This site on a PTS EIIB type-2 domain-containing protein from Paenibacillus poses a mixed chemical problem: acidic side chains surround a strand and a serine- and glycine-containing loop, while a nearby helix offers some nonpolar surface. The binder is an antibody Fv. All structures and binding effects here are computed, and none has been tested experimentally.

Target: MRKIIVVCNSGLGTSIMIRMNVEALLKEFGLKAWVEHTDVTSMEAHDADLIIGSSYILDSLDSISGIEMIGLEDLIDRQYLKKMLTESTTFQLWVG

Starting Fv: VH: EVQLVQSGAEVKKPGESLKISCKGSGYTGKSTQIGWVRQMPGKGLEWMGIIKPSDSDARYSPSFQGQVTISADKSISTAYLQWSSLKASDTAMYYCAREDNRYIRLWYFDYWGQGTLVTVSS VL: QSVLTQPPSVSGAPGQRVTISCTGSSSNTGGRTIIHWYQQLPGTAPKLLIYGFIFRPSGVPDRFSGSKSGTSASLAITGLQSEDEADYYCQSGVRKPSIDVFGGGTKLTVL

H: and L: mark heavy- and light-chain residues, numbered sequentially along each chain; unprefixed residues are the target's. The parent is the best design so far.

## Step 1

In H:K52Y/H:F109Y, the original lysine hydrogen-bonds to the D59 backbone, and the phenylalanine has no lasting contact. The variant is predicted to be an inferior binder. H:Y52 rests against D62, probably a poor trade for a cation beside an acidic patch.

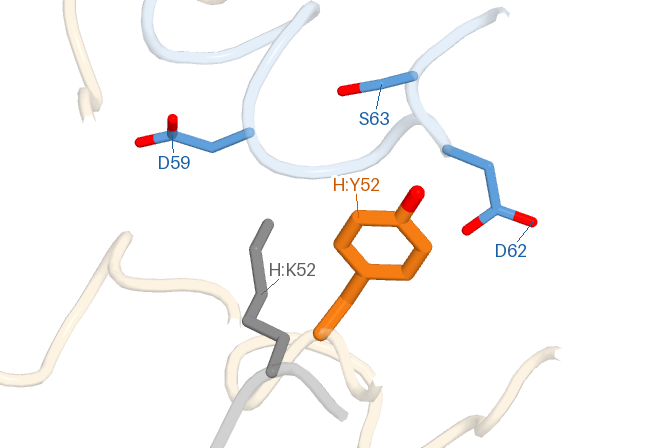
H:K52Y near D59, D62 and S63, with the old side chain gray, the new one orange and target residues blue. Dashes in these pictures mark polar contacts in a single prediction; the discussion ignores those that don't recur across predictions.

## Step 2

H:Q33F/H:K52Y replaces the same lysine and a noncontacting glutamine. The modeled interaction is far weaker than the parent's. No reliable pose emerges to explain why, though both losses share H:K52Y.

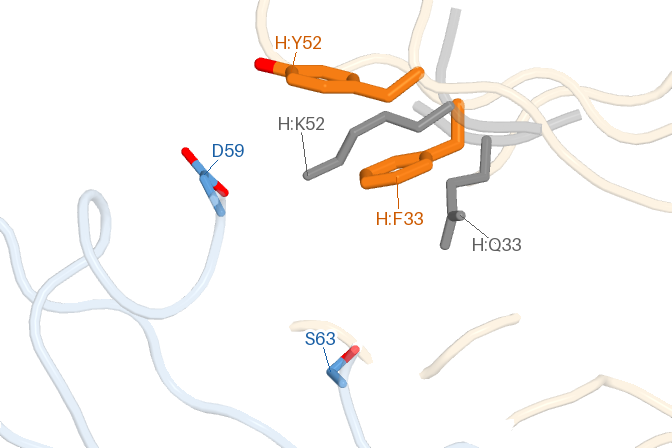
H:Q33F/H:K52Y with D59 and S63.

## Step 3

H:S54L/L:T33Y changes a serine without steady contacts and a threonine lying against G66. Predicted binding comes out about equal, so the parent stays. The tyrosine also reaches I67, but L:R95 loses that contact, perhaps cancelling any benefit.

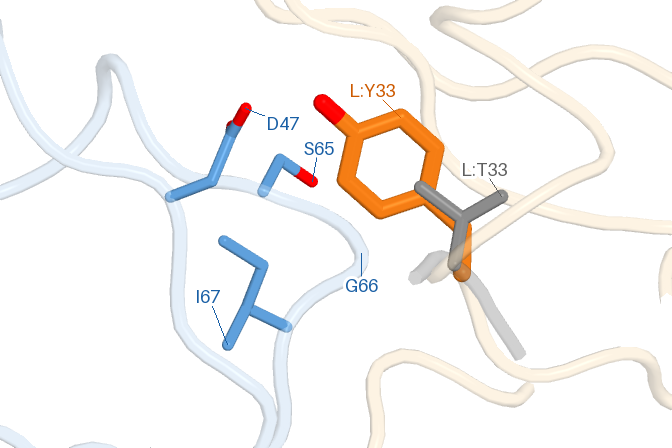
L:T33Y with D47, S65, G66 and I67.

## Step 4

L:I54K/L:F55L alters the helix-facing pair: isoleucine touches L93, and phenylalanine covers T89, Q92 and L93. Compared with the parent, the variant shows a predicted loss of affinity. Leucine keeps only T89, and lysine brings a charge to nonpolar L93; either could be costly.

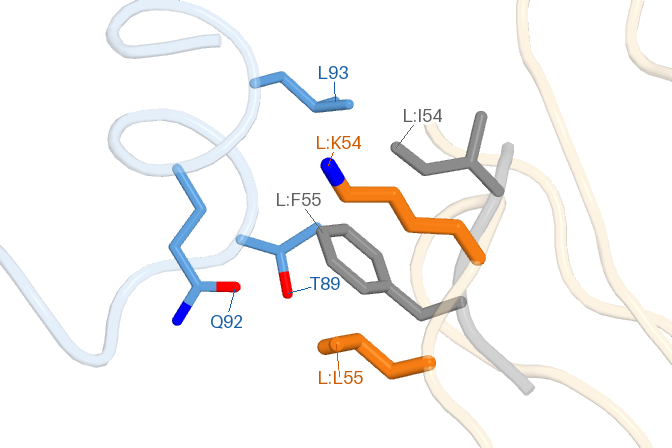
L:I54K/L:F55L with T89, Q92 and L93.

## Step 5

H:G29F/L:I34H replaces a noncontacting glycine and an isoleucine that touches E68 and bonds backbone to backbone with G66. The expected result is an equivalent binder, and it is not kept. Histidine retains the G66 bond and swaps E68 for a hydrogen bond to T90, apparently an even exchange.

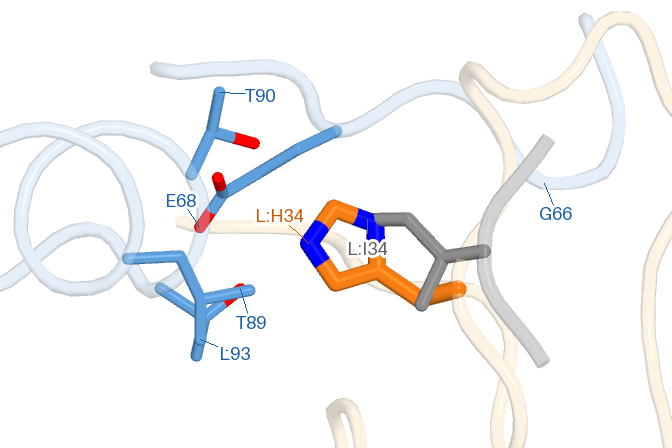
L:I34H with G66, E68, T89 and T90.

## Step 6

H:L106Y/L:I34Y enlarges two residues that both touch E68, the leucine also meeting T89. The computed interaction is much weaker than the parent's. The complex cannot be modeled confidently; two tyrosines may simply overcrowd this spot.

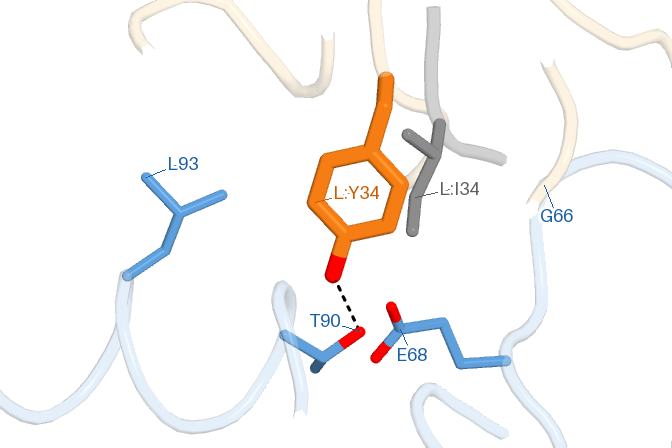
L:I34Y with G66, E68, T90 and L93.

## Step 7

L:I34H/L:D100W revisits the isoleucine by E68 and replaces an aspartate hydrogen-bonded to S65. Predicted binding comes out stronger, making this the parent. Histidine touches T89 and bonds to T90, while tryptophan only grazes S65. Elsewhere, H:S31 bonds to D59 and H:R105 moves its salt bridge from D59 to D62, so the benefit may be indirect.

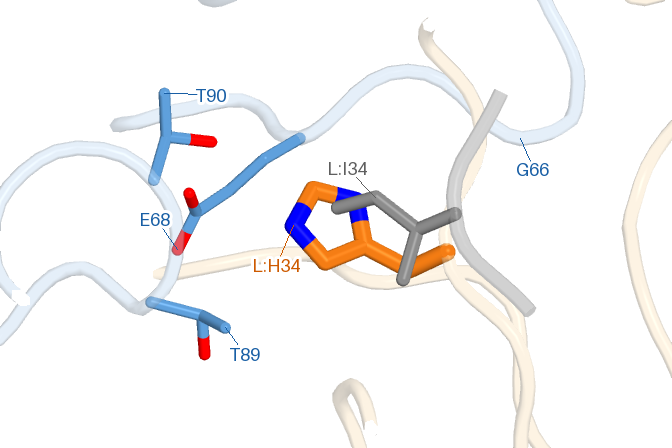
L:I34H with G66, E68, T89 and T90.

## Step 8

H:R105T/H:L106D changes the middle of CDR-H3. The arginine salt-bridges D62 and meets M69 through packing and a backbone hydrogen bond; the leucine touches E68 and T89. Predicted affinity falls sharply relative to the parent, with no trustworthy pose. Removing a cation and adding a carboxylate near E68 plausibly creates repulsion.

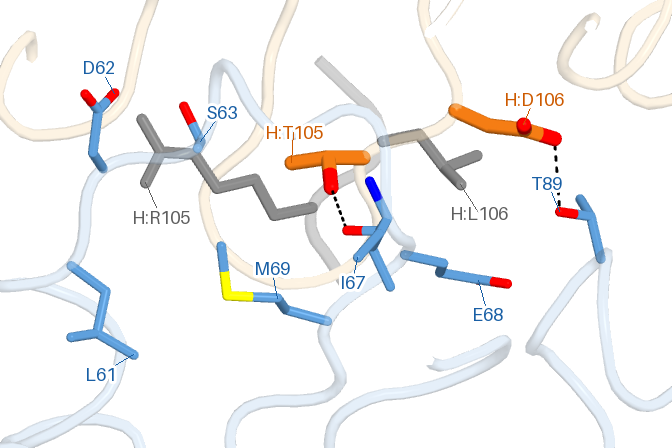
H:R105T/H:L106D with D62, E68, M69 and T89.

## Step 9

H:R59D/L:G93L replaces an arginine bonded to the D62 backbone and a glycine that skims S65 and G66. The model gives an equivalent binder, and the parent stands. Leucine settles against both loop residues, but H:D59 disengages, and the bonds from L:H34 to G66 and L:S98 to S63 disappear. Gains and losses may offset each other.

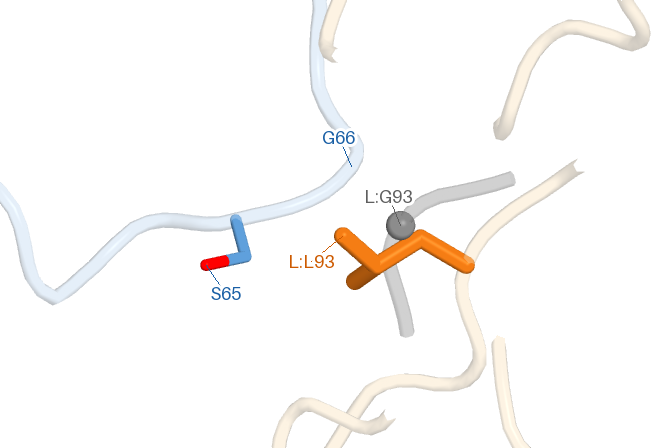
L:G93L with S65 and G66.

## Step 10

L:T33Q/L:G93L changes that glycine again, along with the threonine on G66. The predicted interaction matches the parent's, so neither mutation is kept. Leucine again covers S65 and G66, but glutamine hardly reaches G66 and H:R105 loses its salt bridge, possibly erasing the packing gain.

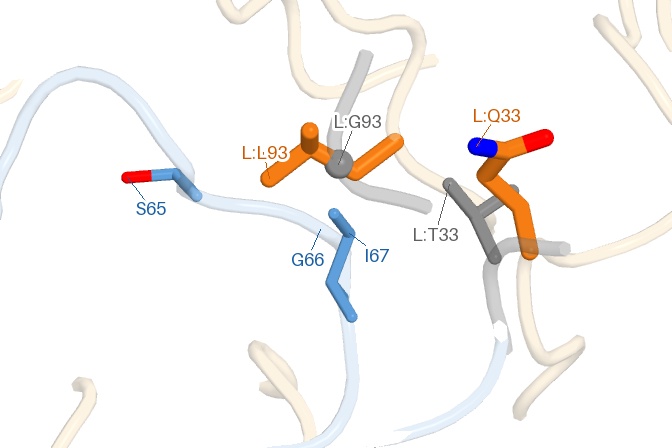
L:T33Q/L:G93L with S65, G66 and I67.

## Step 11

H:R105N/L:I99V swaps the arginine on D62 and M69, plus an isoleucine that brushes S65. Computed binding comes out far weaker than the parent's, without a dependable pose. Since the isoleucine contributes little contact, losing the arginine is the likelier cause.

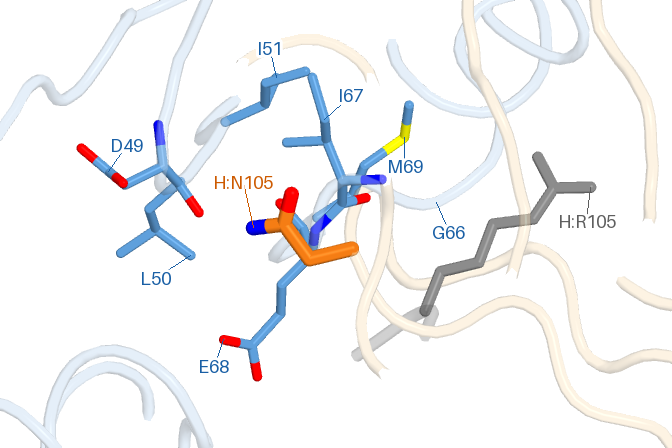
H:R105N laid onto the parent's pose, with D49, I67, E68 and M69.

## Step 12

H:I104V/H:R105E shortens an isoleucine touching E68, M84 and E87, and reverses the arginine's charge. Against the parent, this shows a large predicted loss of affinity, and its placement is uncertain. Glutamate should suit this acidic surface poorly, but variants with neutral replacements also fare badly, suggesting that arginine's reach or positive charge matters.

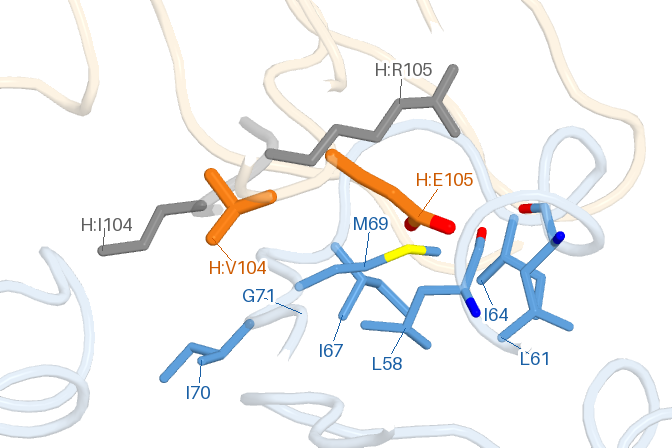
H:I104V/H:R105E laid onto the parent's pose, with L58, L61, M69 and I70.

## Step 13

H:D55N/L:H34I neutralizes a noncontacting aspartate and reverts the histidine on T89 and T90. An equivalent binder is predicted, leaving the parent unchanged. Isoleucine returns to E68 and keeps the G66 bond. Together with step 5, this hints that L:D100W matters more than the histidine in step 7, although its own contacts don't explain why.

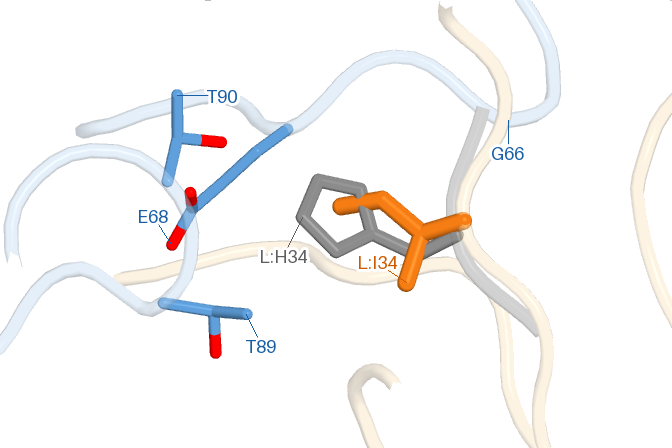
L:H34I with G66, E68, T89 and T90.

## Step 14

H:S31R/L:F55L replaces the serine bonded to D59 and the phenylalanine on T89 and Q92. The modeled interaction is stronger than the parent's, and both mutations carry forward. Arginine salt-bridges D59 and E73 and hydrogen-bonds to S55, while leucine keeps only T89. A long cation among acids is the plausible source of the gain, though it is not tested alone.

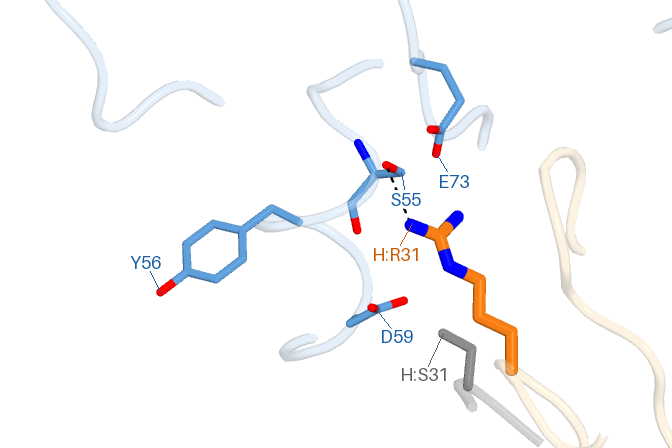
H:S31R with S55, Y56, D59 and E73.

## Step 15

L:F53Y/L:G93F changes two marginal contacts, phenylalanine by L93 and glycine by S65 and G66. Predicted binding comes out stronger, giving a new parent. Tyrosine remains peripheral, whereas L:F93 spreads over I64, S65 and G66, and H:W107 gains packing against I67. The ring may fill space that glycine leaves empty more effectively than leucine does, but the tyrosine could also contribute.

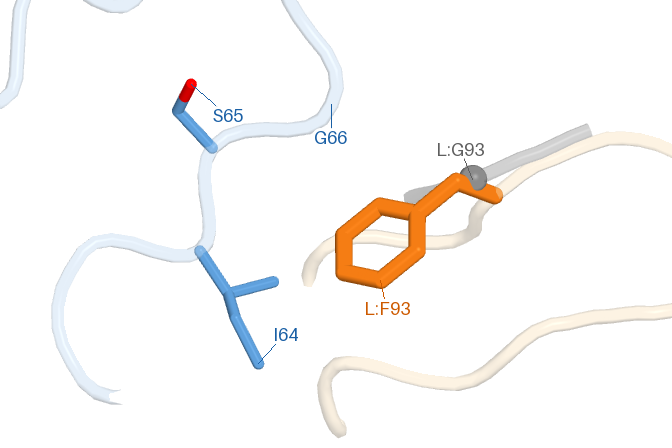
L:G93F with I64, S65 and G66.

## Step 16

H:D55N/L:I54K changes the noncontacting aspartate and the isoleucine on L93. Relative to the parent, predicted affinity drops steeply. Lysine still lies against L93, and H:L106 loses T89. Because H:D55N appears tolerated in step 13 and L:I54K also features in the step 4 loss, suspicion falls on placing a charge against leucine.

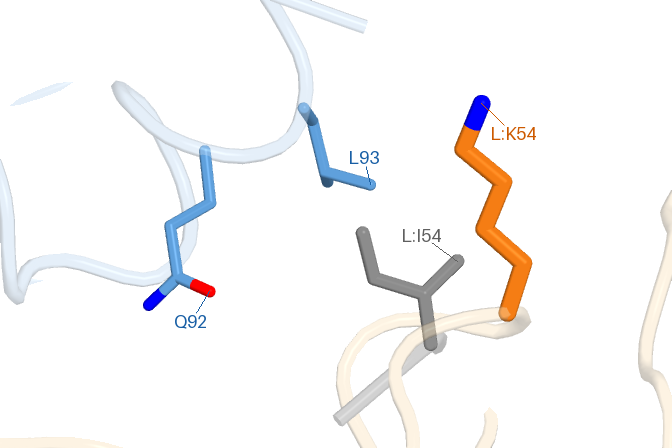
L:I54K with Q92 and L93.

## What the target wants

The best design comes from step 15 and carries H:S31R/L:I34H/L:F53Y/L:F55L/L:G93F/L:D100W. It is predicted to bind far better than the start, with moderate confidence in the modeled interface.

Final Fv: VH: EVQLVQSGAEVKKPGESLKISCKGSGYTGKRTQIGWVRQMPGKGLEWMGIIKPSDSDARYSPSFQGQVTISADKSISTAYLQWSSLKASDTAMYYCAREDNRYIRLWYFDYWGQGTLVTVSS VL: QSVLTQPPSVSGAPGQRVTISCTGSSSNTGGRTHIHWYQQLPGTAPKLLIYGYILRPSGVPDRFSGSKSGTSASLAITGLQSEDEADYYCQSFVRKPSIWVFGGGTKLTVL

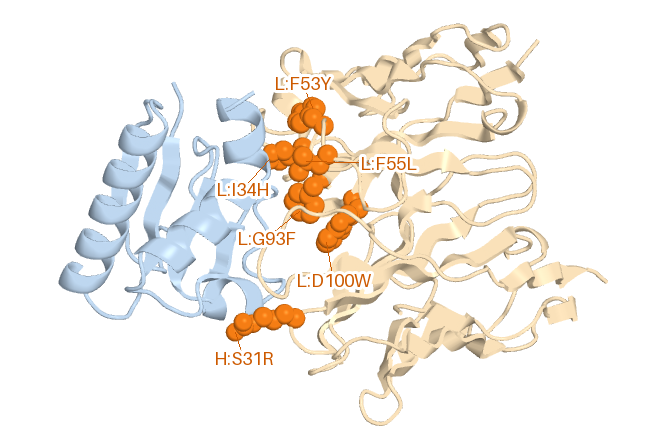
The final complex, with the target pale blue, the binder pale orange and side chains that differ from the start as orange spheres.

The predictions favor an intact CDR-H3, with H:Y103 and H:R105 pairing backbone to backbone with G71 and M69, and H:I104, H:L106 and H:W107 supplying nonpolar packing. They favor long cations toward the acidic patch around D59: arginine at H:31 and H:105, and lysine at H:52.

On the light chain, they favor aromatics at L:93, over the I64 to G66 loop, and probably at L:100, plus a nonpolar L:54 against L93. L:R32 pairs with D49 but is never varied. L:34 accepts isoleucine or histidine, and L:55 can be leucine, at least alongside H:R31.

The changes to avoid, all inferred from paired mutations, are replacing H:R105, putting tyrosine at H:52 or lysine at L:54, and bringing a carboxylate or a pair of tyrosines up against E68.